# Designing a minibinder against a Lachnospiraceae acetyltransferase

The target is a GNAT family acetyltransferase from Lachnospiraceae: MRVVLKPVERDDITDKVMARFEQPQTTYYFITNGDEEVGVIRIVDKKDGSRKRISPIWVMSEYRNKGYARQAILEAERVYGANDWCLETILQEKGNLHLYESLGYHQTGRIDKINDRMDIVYYEKD

The starting binder has 75 residues: MSFKDRATELREKDGILEATLGPTKEEDFQAFLYILIYKVKKSNVTVRIYDEKGNLLKEYKDPKELLDEIIDFLQ

Co-folded model of the target and the binder:
């Protein structure tokens, strides 16, 4: 498995997506394995002393639980540095919680209830 | 609204992209749109939209039709 983070290309359609959702100091990458784009990871690095942020990491259903998200996070940490990260994820997606904890992230204790099916939990890595 | 009942699953099998509606964060939905747009532009795939119960809500046999609807949604 060789995961490469490939920046999402700018074109007429992706520009419209960015304008609709407008997010500063952000980079979206395809998570790629060979010729396959299997997911997306977004990294926010403000370079102002604040933690770097992963939000989101999103893998297509048929590629989940095969190590792609793990390898994407490891690659992001290799490129951007291994320390001072944060992220948030959906509590109800239990596999994601185990993944982050196995990579050295810890829950901050903050949990935001969004609706009956979705709570947001927050993680940090020093 | 922005985090509720949006497509949260995407899978590709035999030239068909299948998306399932469900709860998601806005940034997850943005990520979904990027990969959906990319795969639809890369190949001539049929896209099917399902609810969480597995009911087919809509099918796009022509990827240009789906891209046009995405553009309209974004405006």
């Amino acid at each position: 498995m060789r995961v490469v983070l490939k920046p999402v290309e700018r074109d007429d359609i992706t520009d419209k997506v960015m304008a609709r959702f407008e997010q500063p100091q952000t980079t979206y990458y395809f998570i790629t394995n060979g010729d396959e784009e299997v997911g997306v990871i977004r990294i926010v690095d403000k370079k102002d002393g604040s933690r770097k942020r992963i939000s989101p990491i999103w893998v297509m259903s048929e590629y989940r639980n095969k190590g792609y998200a793990r390898q994407a996070i490891l690659e992001a940490e290799r490129v951007y540095g291994a320390n001072d990260w944060c992220l948030e994820t959906i509590l109800q997606e239990k596999g994601n919680l185990h993944l982050y904890e196995s990579l050295g992230y810890h829950q901050t204790g903050r949990i935001d209830k969004i609706n009956d099916r979705m709570d947001i939990v927050y993680y940090e890595k020093d | 609204m922005s985090f509720k009942d949006r497509a949260t699953e995407l899978r590709e099998k035999d030239g068909i992209l299948e998306a399932t509606l469900g709860p998601t964060k806005e940034e997850d939905f943005q990520a979904f749109l990027y990969i959906l747009i990319y795969k639809v532009k890369k190949s001539n795939v049929t896209v099917r939209i399902y609810d969480e119960k597995g009911n087919l809500l809509k099918e796009y046999k022509d990827p240009k039709e789906l891209l046009d609807e995405i553009i309209d949604f974004l405006q």

The binder's first helix lies across a largely hydrophobic target surface that includes I13, V17, F21, Y28, F30, V40, W58 and M60. Charged target residues border it, among them E36, E37, R53 and E88. The binder's first strand runs beside target S61, a loop reaches toward target I90, and the second helix rests near target K16.

All structures and effects here are computed, not measured, with each effect coming from a comparison of predicted interfaces. Substitutions always refer to the binder, and each mutant is built on the running best and judged against it.

## 1. Q75S

Q75S leaves predicted affinity about the same. The terminal glutamine only grazes target K16, and serine finds no lasting partner, so there seems little to lose. The starting design remains the running best.

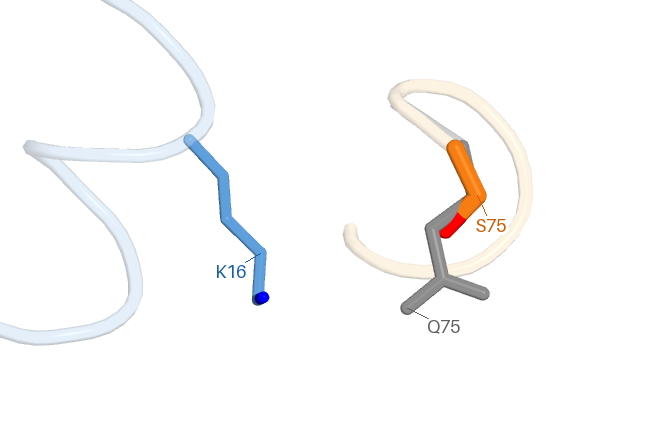
Q75S is shown near target K16, with the old side chain gray, the new one orange and the target blue. Throughout, dashed lines are the polar contacts of just the one model drawn; the text goes by what most predictions agree on, which may be fewer bonds.

## 2. L17K

With L17K, the modelled interface is essentially unchanged. On the binder's second strand, leucine and lysine alike just brush target M60, suggesting a peripheral position. The substitution is not kept.

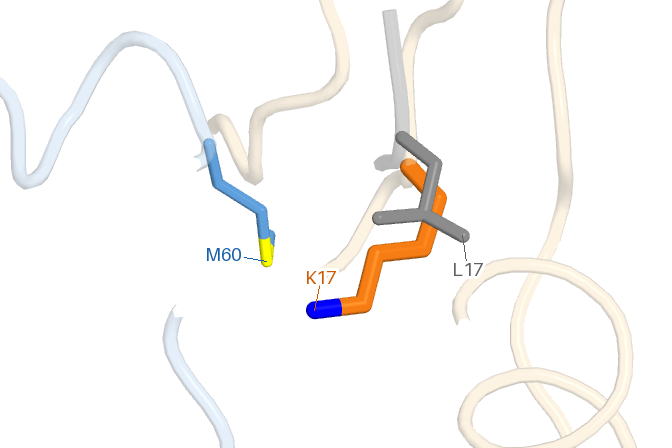
L17K is shown beside target M60.

## 3. L10Y

L10Y lowers predicted affinity. On the first strand, the leucine rests against target W58 and M60, and its backbone hydrogen-bonds to that of target S61. Tyrosine keeps the packing but loses the hydrogen bond, perhaps because its bulkier ring displaces the strand.

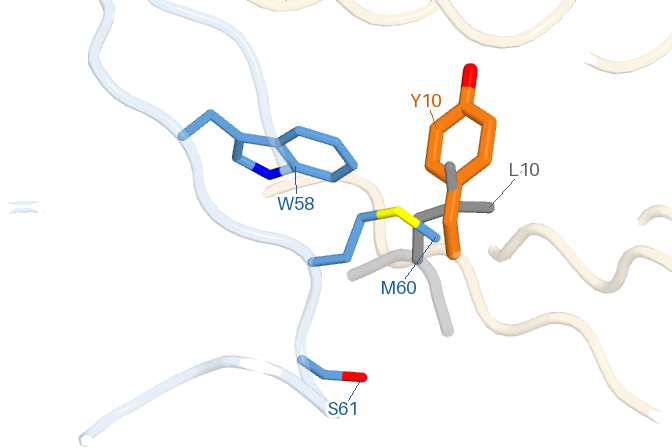
L10Y is shown with target W58, M60 and S61.

## 4. L10D+T24D+K39A

The modelled interface deteriorates sharply with L10D+T24D+K39A. The binder cannot be placed reliably, so only the old contacts offer clues. L10D puts a charge where leucine met target W58 and M60. K39A removes a first-helix lysine that forms a salt bridge with target E36 and a hydrogen bond to the backbone of target E37. Binder T24, in the loop, only skims target M118. The first two losses seem likelier causes, but none is isolated.

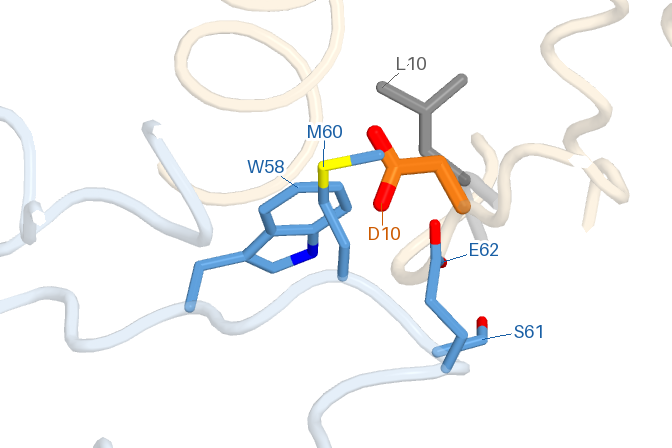
L10D is laid onto the earlier pose, beside target W58, M60, S61 and E62.

## 5. L10P+K25R+A31M

Predicted affinity is lower for L10P+K25R+A31M, and the binder shifts. Proline, which has no backbone NH, loses the bond to target S61 and most of the leucine's packing. The loop arginine forms a salt bridge with target E88 but approaches the positive target R53. In the first helix, methionine reaches target Y28, P56 and W58 as well as V40, alanine's partner. The three effects cannot be separated here.

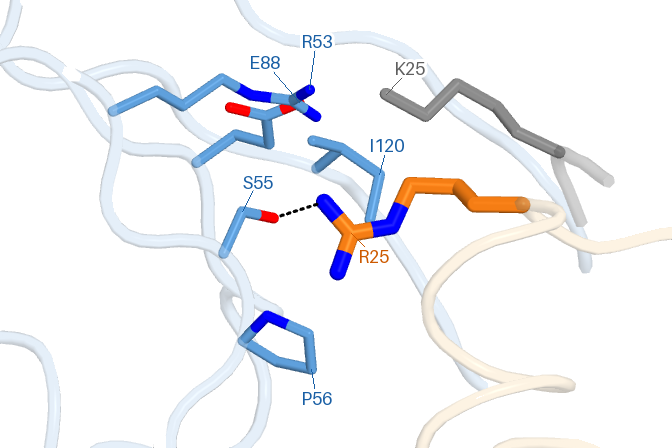
K25R is shown with target R53, S55 and E88, the old binder laid onto the new pose.

## 6. D28L+K39R+K41L

D28L+K39R+K41L gives much lower predicted affinity, and no dependable pose emerges. All three positions lie in the first helix. Beforehand, binder D28 has only glancing contacts, whereas K39 and K41 form salt bridges with target E36 and D11, respectively. Disturbing these pairs may contribute, though no single substitution can be blamed.

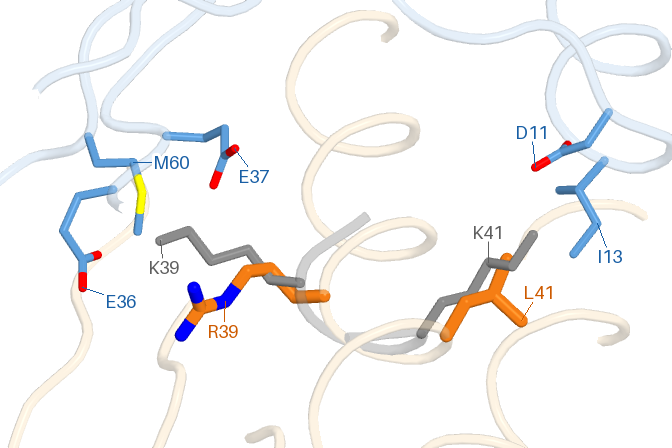
K39R and K41L are laid onto the earlier pose, near target D11, E36 and E37.

## 7. K25R

K25R alone improves the modelled interface and becomes the running best. Arginine retains lysine's hydrogen bond to the backbone of target E88, but gives up the bond to target S55 and the packing against target I90 and I120. These contacts do not explain the gain. The result does suggest that mutant 5 suffers from its other substitutions, or from the combination.

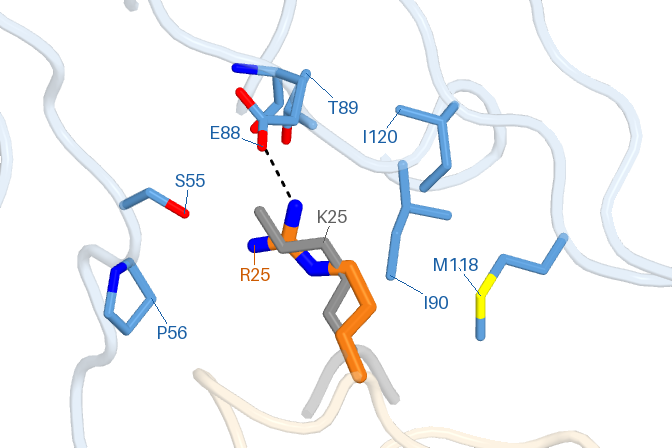
K25R is shown with target S55, E88, I90 and I120.

## 8. R6D

Predicted affinity is higher with R6D, which joins K25R in the running best. The old loop arginine sits near target R117, while aspartate makes no persistent contact. Relief of repulsion between positive charges is therefore a plausible cause. Elsewhere, binder R25 now lies against target I90, and binder L33 regains its contact with target F21.

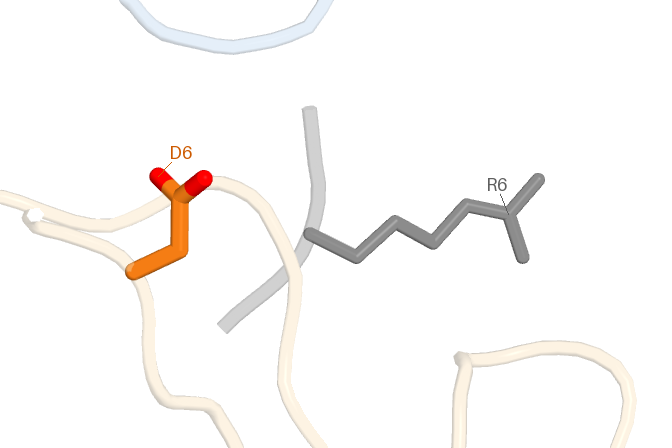
R6D is shown with the old binder laid onto the new pose and no target residue close enough to draw.

## 9. L33T

L33T makes the modelled interface deteriorate greatly. This first-helix leucine leans on target F21; threonine meets target V17 instead, and the binder shifts. Being shorter, more polar and less favorable in helices, threonine probably serves this hydrophobic patch poorly.

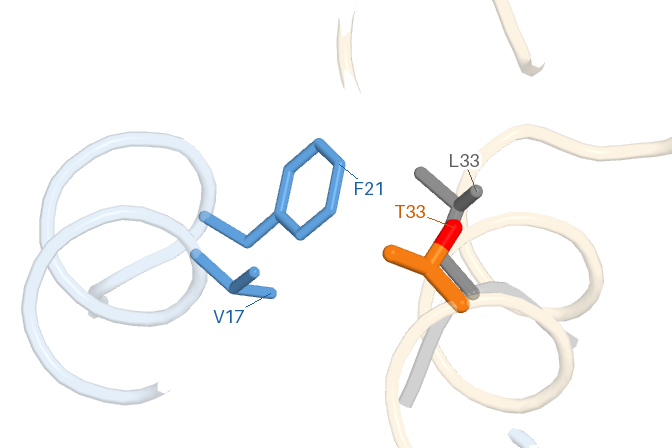
L33T is shown with target V17 and F21.

## 10. P23D

With P23D, predicted affinity falls. Proline lightly touches target R117 and M118, and aspartate holds neither. The binder shifts, and nearby binder R25 loses target E88 and I90. Proline's rigidity may help position the loop, a role that needs little direct contact.

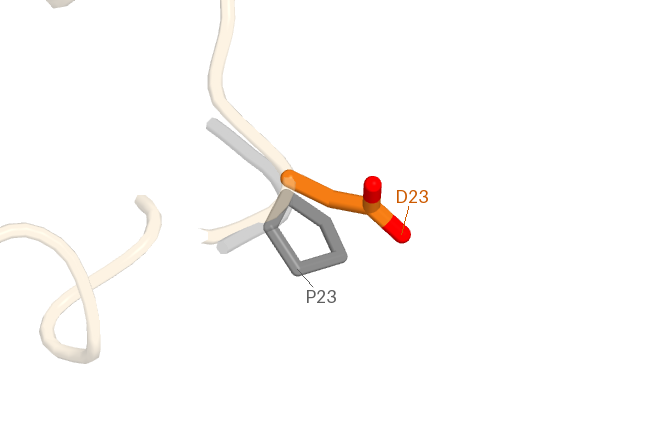
P23D is shown with the old binder laid onto the new pose and no target residue within drawing range.

## 11. E9K+R25V+Q30D

The modelled interface deteriorates under E9K+R25V+Q30D. The new strand lysine lies against target S61. Valine cannot supply arginine's hydrogen bond to target E88 and hardly reaches target M118 and I120. In the first helix, aspartate trades glutamine's hydrogen bond to target Y28 for a salt bridge with target R20. The lost interactions may outweigh the new ones, but their individual shares are unknown.

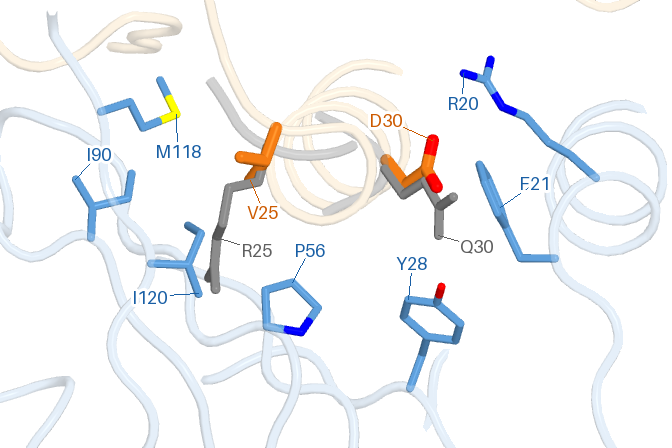
R25V and Q30D are shown with target R20, F21, Y28, I90 and I120.

## 12. K41Y

K41Y has lower predicted affinity. In the running best, the lysine stretches along target D12, I13 and T14, whereas tyrosine touches only I13. A flexible, positive side chain may suit this acidic edge better than a rigid ring.

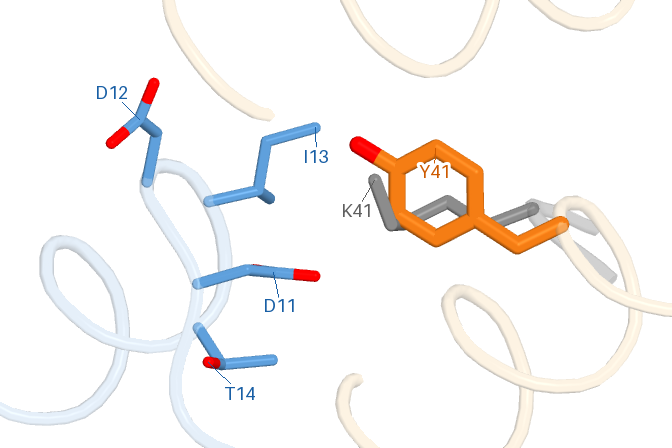
K41Y is shown with target D11, D12, I13 and T14.

## 13. K39Q

Predicted affinity drops steeply with K39Q, and the binder adopts a different pose. Lysine pairs with target E36, hydrogen-bonds to the backbone of target E37 and lies against target M60. Neutral glutamine instead bonds to target W58. The lysine thus appears to anchor the helix. Mutants 4 and 6 fit that reading, although both carry other changes.

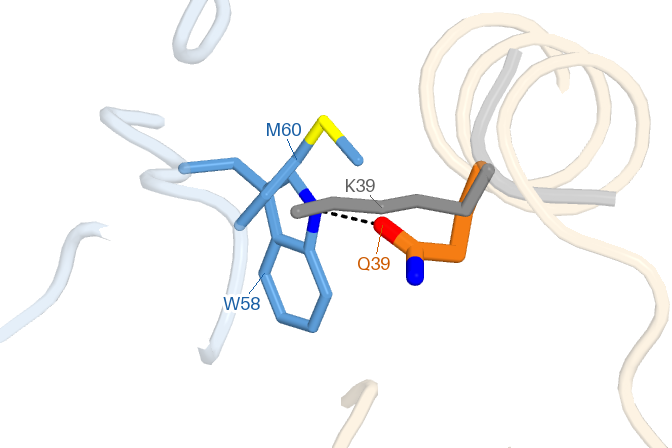
K39Q is shown with target W58 and M60, the old binder laid onto the new pose.

## 14. R25A

R25A causes a large deterioration of the modelled interface. Alanine loses the hydrogen bond to target E88 and the packing against target I90 and I120, and the binder shifts. Taken with the lysine and valine variants, this suggests that position 25 needs a long side chain with a positive, hydrogen-bonding tip.

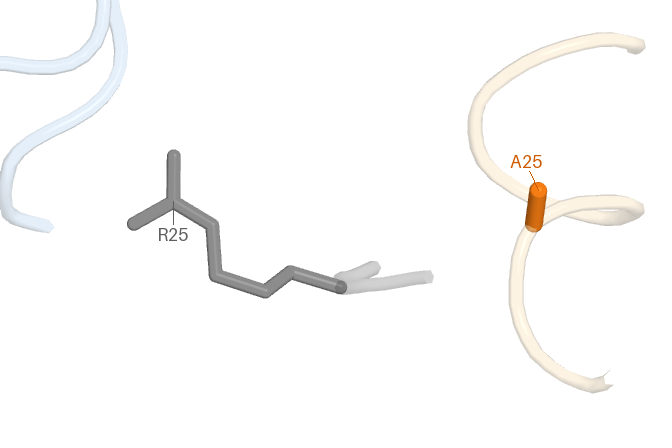
R25A is shown with the old binder laid onto the new pose and no target residue near enough to appear.

## 15. E9S+Y34I+L67I

E9S+Y34I+L67I raises predicted affinity, and all three enter the running best. In the first helix, I34 keeps tyrosine's contacts with target V8, I13, F21 and Y28 and adds target F30 and V40. Binder position 9 stays marginal, and I67 in the second helix just reaches target T14. A closer hydrophobic fit at position 34 is plausible, but the gain can be assigned only to the set.

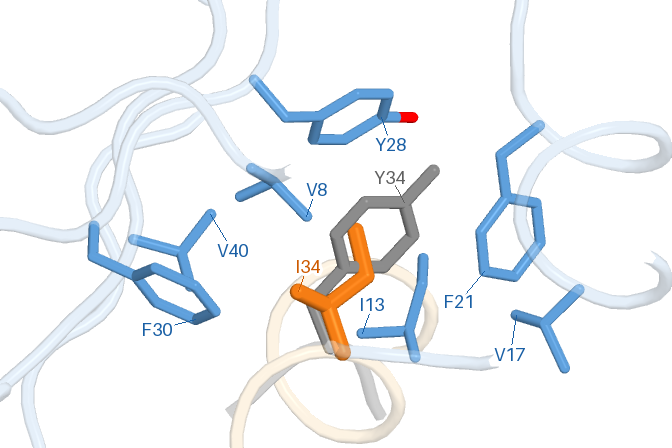
Y34I is shown among target V8, I13, F21, Y28, F30 and V40.

## 16. Y38F+K42D+Q75M

Predicted affinity is far lower with Y38F+K42D+Q75M. In the first helix, phenylalanine still meets target F30 but lacks the hydroxyl for tyrosine's hydrogen bonds to target K6 and E37. K42D removes a salt bridge with target E37 and a bond to the backbone of target D35, placing a negative charge near an acidic patch. Neither residue at binder position 75 holds the target. The lost polar network is the likely cause, though no substitution is isolated.

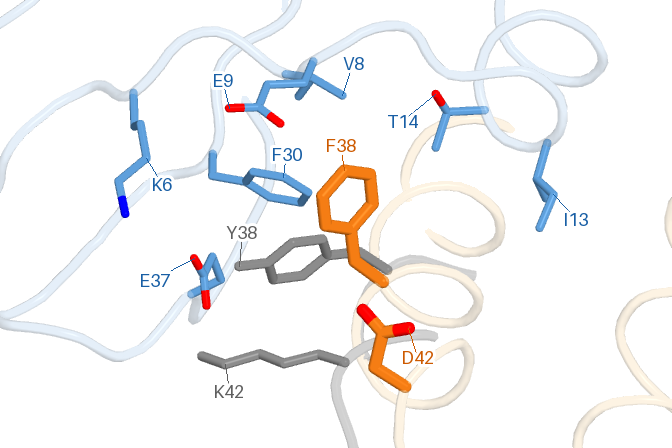
Y38F and K42D are shown with target K6, F30 and E37.

## The best design

The overall best is mutant 15, carrying R6D+E9S+K25R+Y34I+L67I. Its interface is confidently modelled, and its predicted affinity is far higher than that of the starting design.

Its sequence is: MSFKDDATSLREKDGILEATLGPTREEDFQAFLIILIYKVKKSNVTVRIYDEKGNLLKEYKDPKELIDEIIDFLQ

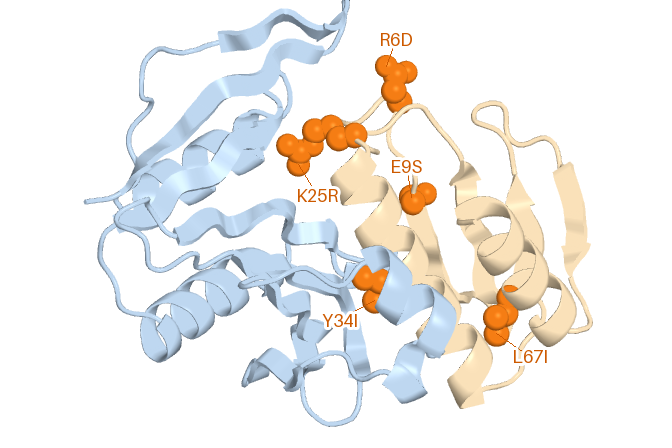
The final complex shows the target in pale blue, the binder in pale orange and the substituted side chains as orange spheres.

## What this target wants

The predictions favor a binder helix with a hydrophobic face. Binder A31, F32, I34 and I35 cover the surface spanning target F21, F30, V40 and W58, and leucine is strongly preferred to threonine at binder position 33. Alongside, binder L10 combines packing with backbone pairing to target S61.

Polar anchors appear to hold that face in place. Binder Y38, K39 and K42 supply hydrogen bonds and positive charge to the target's acidic D35–E37 stretch, while binder K41 follows the edge near target D12. In the loop, binder R25 reaches the backbone of target E88, possibly steadied by binder P23.

The predictions argue against shortening binder R25, neutralizing K39, putting a tyrosine at position 10 or 41, or keeping an arginine at position 6 near target R117. Binder positions 17 and 75 tolerate the single substitutions tried, but gain nothing from them.